User: An arginine flanked by two binder helices marks this site on the UbiC transcription regulator-associated domain-containing protein from Pseudonocardia.

Target: MSHPTSVHGLRRDQDRLIRLLRDSDSATKTLSGWTGSPINLRMVSRRDDMLADSEFADLDLWRTAPVQRREVCLLDARGTVLSAATSVVVLSRLPRAAASELCETDIPLGLVLARLQVRRHTLEVIRKAWAGGEETEVLFEVTARMDIGGIPVAMVHEKYTEDAVHSAVPEAQP

Starting 78-residue minibinder: DDDDDEDFAIIIKKYRKFQELRRRYLENKKQGKDNKEIRKELKKAIKDLKDFIKSSDDSDHYKDEYEEALDFFKEIKK

The predicted pose of the binder on its target:
């Protein structure tokens, strides 16, 4: 075991988690594997809205469209907050049953989309510098686009906590 | 049920065709290239998408897909 020079080990774990998120079609599945825990959703808000002009290009839209905006937290079984996420979903680009599920239940977006063989494309990762002497709860942020059948259906913005990085299950011997 | 999944798959395929043509149209426009043939293909793809969605039991749910495409076509005809 390396020295607990926490900055060095933290960056290694952070880089590994980021790599796993880039390579996965599901943040929920990635976090479940990372933590060795079932992942629970806490719905913070869900609302109908219209797509903002700045969001058109990411979702390959020429004009505004009705969307659902969602704010959630993903937690491990112990209630540790692993991430806070916001998302924008173009409901008309989903099967009606899936759109209804997103409107009527608290099933995580990633799980609904997984059944539709979603592909997740990481567009940006912003690492928060630990500078200025104050720790922040958020270590990095991920912006991703969710595609079904090659069509963008959602954008997600995910803020990952220091606790998420520290919640890795111990690596088994290779 | 299975019919909903089948309709969705067909709609997505037709919408992808529209998106591909739109991408090519915009790229040609940036390069100053002719778009006469792509406009013809766009008109056909949009009509095909619209006709299928209007025949669907869930047409009200999917109509934004073809309405967006129609609005795009109106703009490029100007």
């Amino acid at each position: 075991m390396s020295h607990p020079t926490s900055v060095h080990g933290l960056r290694r774990d952070q880089d590994r988690l980021i790599r796993l998120l880039r390579d996965s079609d599901s943040a929920t599945k990635t976090l479940s594997g990372w933590t060795g825990s079932p992942i629970n959703l806490r719905m913070v808000s869900r609302r109908d809205d219209m797509l903002a002009d700045s969001e058109f290009a990411d979702l390959d839209l020429w004009r505004t469209a009705p969307v659902q905006r969602r704010e959630v937290c993903l937690l491990d079984a112990r209630g540790t907050v692993l991430s806070a996420a916001t998302s924008v979903v173009v409901l008309s680009r989903l099967p009606r049953a899936a759109a209804s599920e997103l409107c009527e239940t608290d099933i995580p977006l990633g799980l609904v989309l997984a059944r539709l063989q979603v592909r997740r494309h990481t567009l940006e990762v912003i690492r928060k510098a630990w500078a200025g002497g104050e720790e922040t709860e958020v270590l990095f942020e991920v912006t991703a686009r969710m595609d079904i059948g090659g069509i963008p259906v959602a954008m997600v913005h995910e803020k990952y906590t220091e606790d998420a990085v520290h919640s890795a299950v111990p690596e088994a011997q290779p | 049920d299975d019919d909903d999944d089948e309709d969705f798959a067909i709609i997505i395929k037709k919408y992808r065709k529209f998106q591909e043509l739109r991408r090519r149209y915009l790229e040609n426009k940036k390069q100053g290239k002719d778009n006469k043939e792509i406009r013809k293909e766009l008109k056909k793809a949009i009509k095909d998408l619209k006709d299928f969605i209007k025949s669907s039991d869930d047409s009200d749910h999917y109509k934004d897909e073809y309405e967006e495409a129609l609005d795009f076509f109106k703009e490029i005809k100007k």

How do they meet?

Model: Every structure and binding effect here is a prediction, not an experimental finding. That arginine is target R93. Binder helix 1 covers it and the hydrophobic surface around target L94 and I151, while helix 3 runs from target R96 past R93 to W62 and R63.

User: Do the binder edits F8->D, I12->V and H61->Q leave affinity intact?

Model: No, predicted affinity drops sharply, and no reliable binding mode emerges. Originally, F8 rests against target L94, P95 and I148, I12 covers target I151, and H61 hydrogen-bonds to the target backbone. Placing a charge on that hydrophobic patch is plausibly costly, though no edit is isolated.

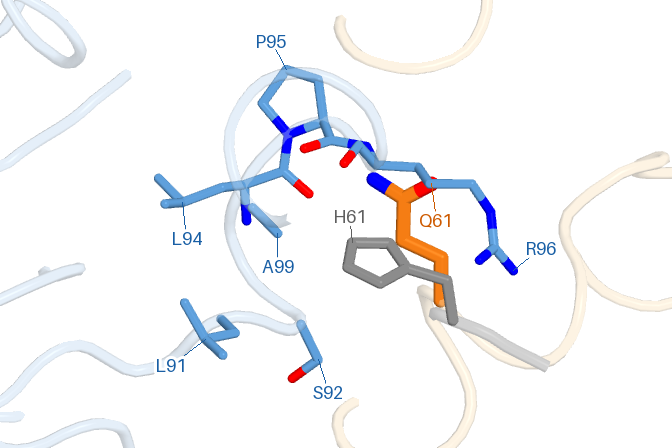
H61->Q near target L91 and L94, with the old side chain gray, the new orange and target residues blue. Dashes in these pictures mark polar contacts in a single prediction; the text follows the consensus of the predictions, so the two can differ.

User: Is the interaction likely to be reinforced by R16->K and F72->W?

Model: No, it is predicted to stay about level, so neither is kept. Lysine preserves the hydrogen bond to target G149's backbone, and the larger ring still meets target W62.

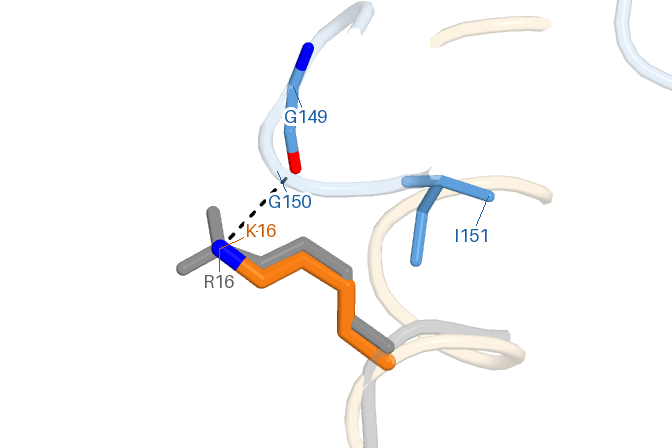
R16->K beside target G149 and I151.

User: Do R22->F and D64->L weaken binding?

Model: Yes, in the model they do. Leucine gains packing against target A65 and P66, but phenylalanine gives up the salt bridge to target D60, which may matter more.

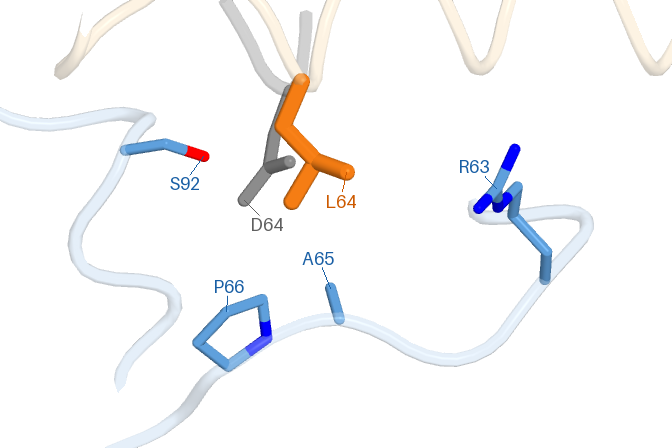
D64->L near target A65 and P66.

User: Tell me whether the Y62->W, E68->Q variant gains or loses affinity.

Model: It loses much of its predicted affinity. The new tryptophan reaches target L94 and P95, and glutamine bonds to target R63's backbone. However, position 68's salt bridge to target R93 disappears, as does packing on R93 by binder F8 and Y15, suggesting a disturbed interface center.

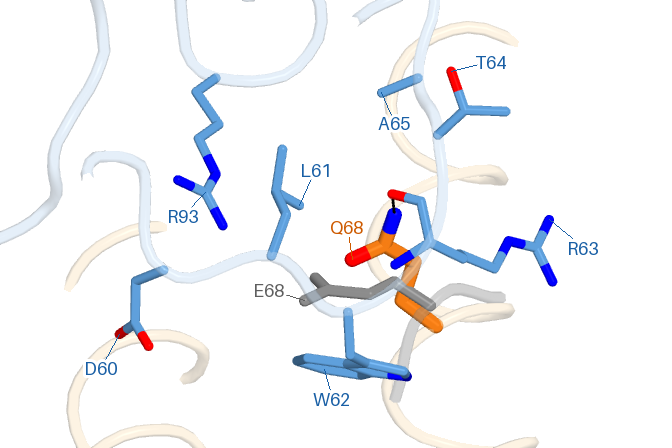
E68->Q among target L61, W62, R63 and R93.

User: How does the E68->D, E75->P variant fare against the running best?

Model: Far worse, with no dependable complex predicted. The original glutamates contact target R93 and W62, respectively. Proline lacks the backbone hydrogen a helix needs, so it may distort helix 3.

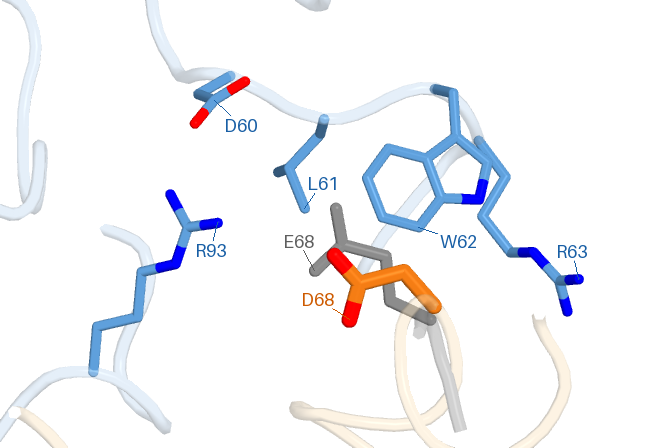
E68->D near target L61 and R93.

User: Are F8->V and D58->E tolerated without loss of affinity?

Model: No, computed affinity falls steeply and the binder's placement becomes uncertain. Valine may be too short for F8's hydrophobic patch, while glutamate could misalign D58's salt bridge to target R96.

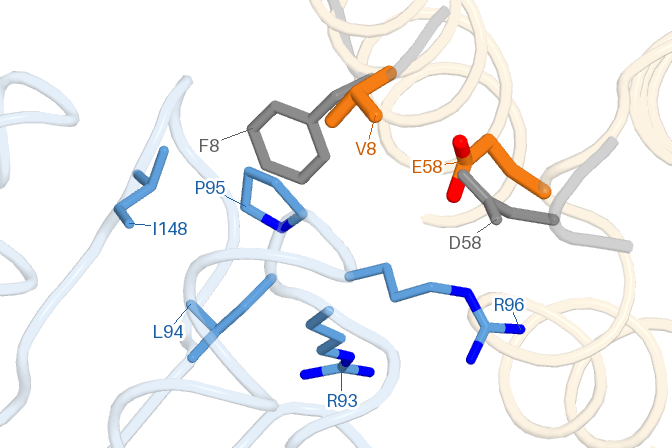
F8->V and D58->E near target P95, R96 and I148.

User: Do R16->E and Q19->E leave affinity intact?

Model: No, a large drop is predicted, without a convincing docked arrangement. R16 and Q19 originally hydrogen-bond to target G149's backbone and D60, respectively. Charged glutamate side chains cannot donate such bonds and would probably repel D60.

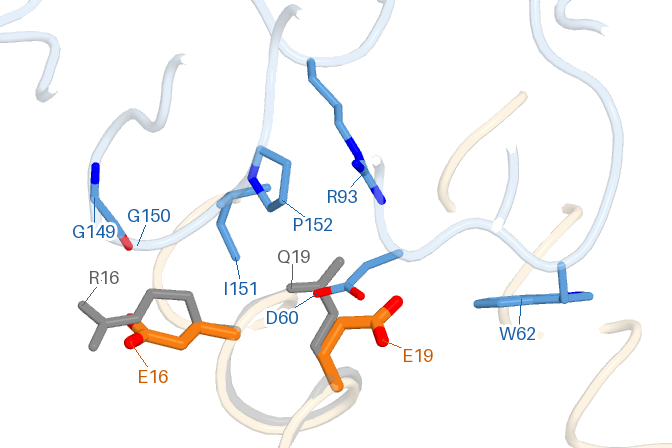
R16->E and Q19->E near target D60 and G149.

User: Are H61->V and E65->D likely to reinforce the interaction?

Model: No, they are expected to undermine it badly, leaving no trustworthy pose. Valine cannot reproduce H61's hydrogen bonds to the backbone of target L91 and L94, and aspartate may fall short of target S92 and R93.

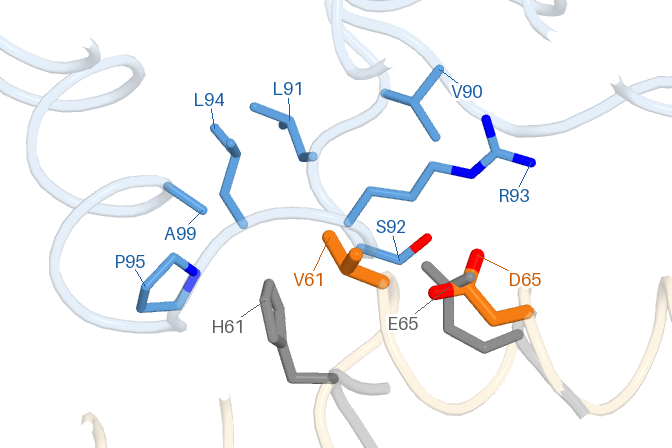
H61->V and E65->D along target L91 through L94.

User: Do F8->L and D71->N weaken binding?

Model: Yes, modelled binding is far weaker, with no clear placement. Leucine removes the ring from the patch around target P95, and asparagine cannot keep the salt bridge to target R63. Either could contribute. The starting design remains the running best.

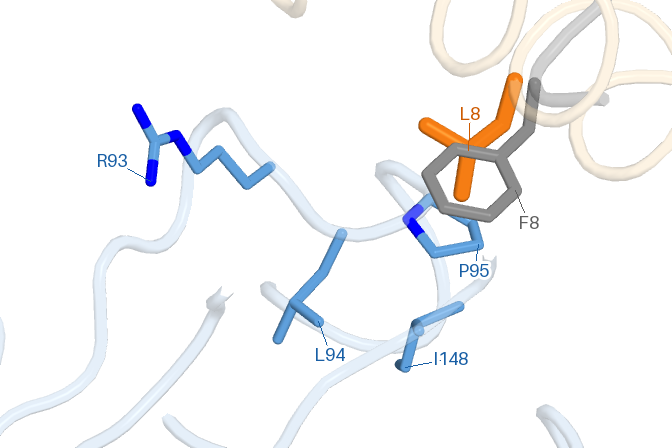
F8->L beside target L94, P95 and I148.

User: Tell me whether the Q19->R, R22->K, E68->D variant gains or loses affinity.

Model: It gains predicted affinity and becomes the running best. R19 joins K22 in salt-bridging target D60 and also bonds to target G150's backbone. D68 trades the bridge to target R93 for backbone hydrogen bonds with target W62 and R63, a role suited to its short carboxylate. This suggests proline was the earlier problem, although the accompanying edits differ.

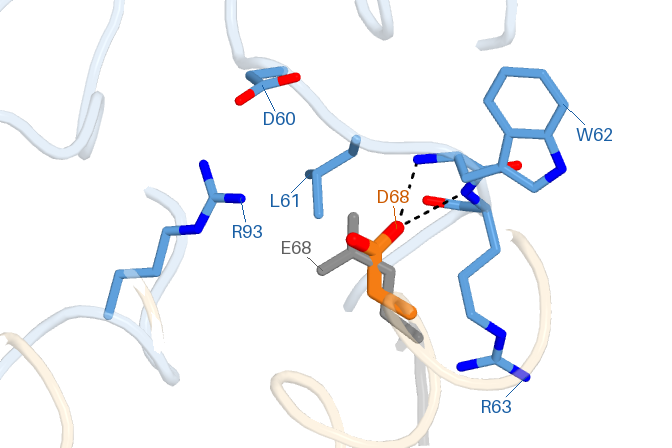
E68->D beside target L61, W62 and R63.

User: Briefly, how does the E67->F, D68->Y variant compare with the running best?

Model: It fares worse in the prediction. Tyrosine finds packing on target A65 and V90, but D68's backbone bonds and E67's salt bridge to target R63 vanish. Added bulk apparently cannot replace those polar contacts.

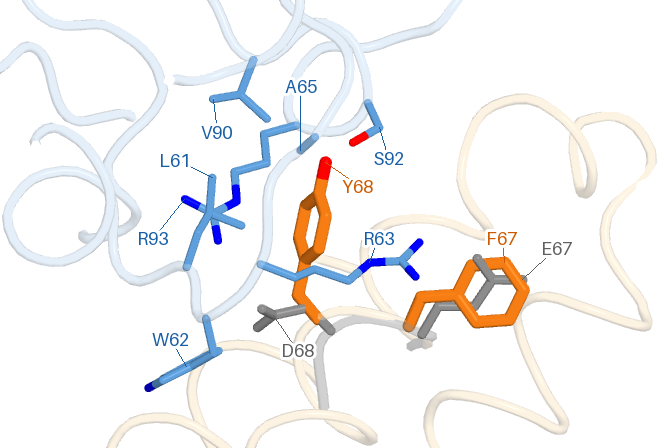
E67->F and D68->Y near target R63, A65 and V90.

User: Are Y15->F and E75->D tolerated without loss of affinity?

Model: Yes, computed affinity even improves, and both carry forward. F15 still lies against target R93 and I151, so tyrosine's hydrogen bond to R93 seems dispensable. D75 adds a hydrogen bond to target W62. Either edit could supply the gain.

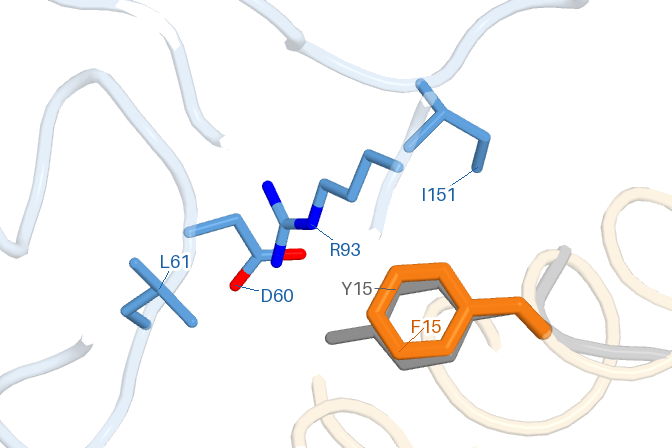
Y15->F beside target R93 and I151.

User: Do D71->E and F72->Y leave affinity intact?

Model: Yes, predicted affinity is about the same, and neither is adopted. Position 71 swaps its bridge to target R63 for contact with target W62, which the ring at 72 still touches.

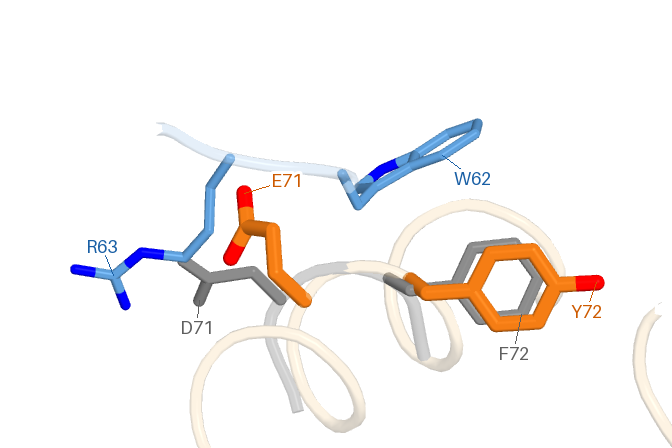
D71->E and F72->Y near target W62 and R63.

User: Is the interaction likely to be reinforced by I11->F and E65->N?

Model: Yes, the model favors this variant, making it the running best. I11 has no lasting target contact, whereas F11 reaches target R93, and aromatic rings pair well with arginine's flat, charged tip. N65 forfeits a salt bridge to R93 but hydrogen-bonds to it and to target S92, including the serine's backbone. The credit cannot be divided.

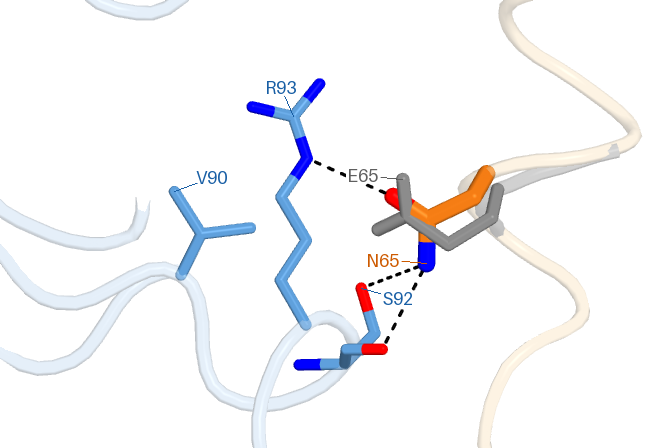
E65->N beside target S92 and R93.

User: Do I10->E, R16->G and D34->S weaken binding?

Model: No, modelled binding looks unaffected, and the running best stands. Positions 10 and 34 make no persistent target contact. Glycine loses the bond to target G149, so that bond appears optional here.

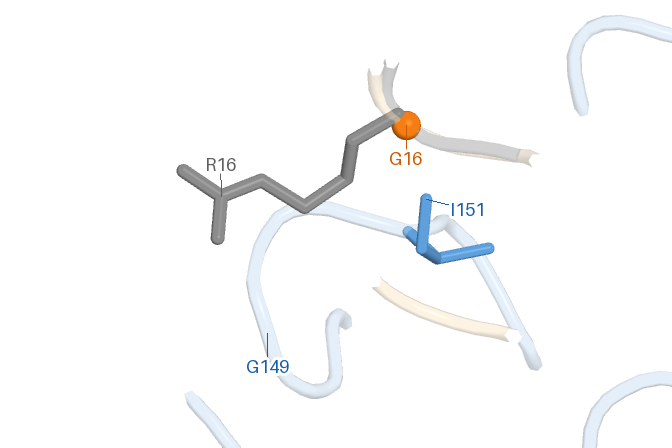
R16->G near target G149 and I151.

User: Does the I53->V, D71->A variant gain or lose affinity?

Model: Neither; predicted affinity is essentially unchanged, and the edits are set aside. Position 53 lies off the interface in helix 2. Alanine still touches target R63, suggesting D71's salt bridge adds little.

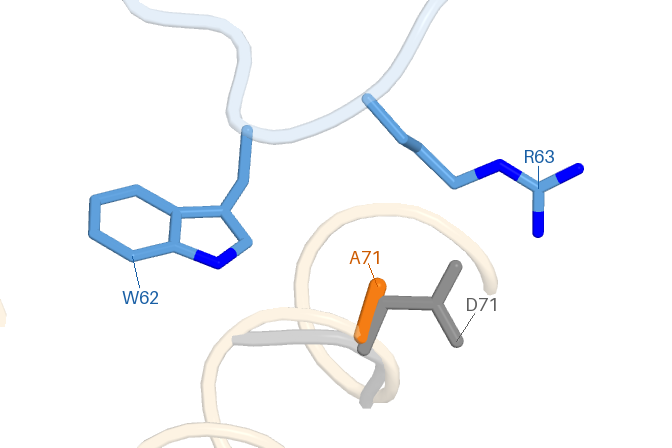
D71->A beside target W62 and R63.

User: How does the Y62->F, F72->Y variant fare against the running best?

Model: It is predicted to fare worse. Binder position 62 only grazes the target with either ring, and position 72 stays against target W62. The contacts do not explain the loss.

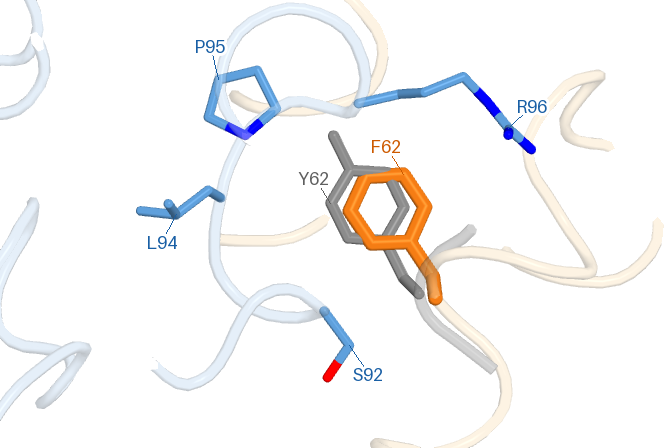
Y62->F near target S92 and L94.

User: Which design is best overall?

Model: The one carrying I11->F, Y15->F, Q19->R, R22->K, E65->N, E68->D and E75->D, which is predicted to bind far better than the start.

Its sequence: DDDDDEDFAIFIKKFRKFRELKRRYLENKKQGKDNKEIRKELKKAIKDLKDFIKSSDDSDHYKDNYEDALDFFKDIKK

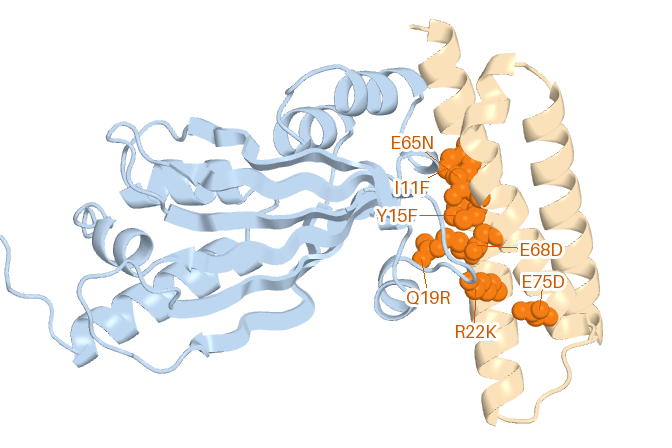
The final complex, with the target pale blue, the binder pale orange and side chains changed from the start as orange spheres.

User: What does this target want from a binder?

Model: On helix 1, the predictions favor an aromatic ring at 8 against target L94, P95 and I148, rings at 11 and 15 around target R93, and a hydrophobic residue at 12 over target I151. Positive side chains at 19 and 22 complement target D60.

On helix 3, they favor H61 and N65 for hydrogen bonds along target L91 to L94, aspartates at 68 and 75 for bonds around target W62, and a ring at 72 against it. D58 pairs with target R96. Binder positions 16 and 71 look more forgiving.

They disfavor variants that replace binder F8, H61 or Y62, put acids near target D60, remove the charge at 22, place aromatics at 67 and 68, or introduce proline into helix 3. Each warning is an inference from edits made in combination.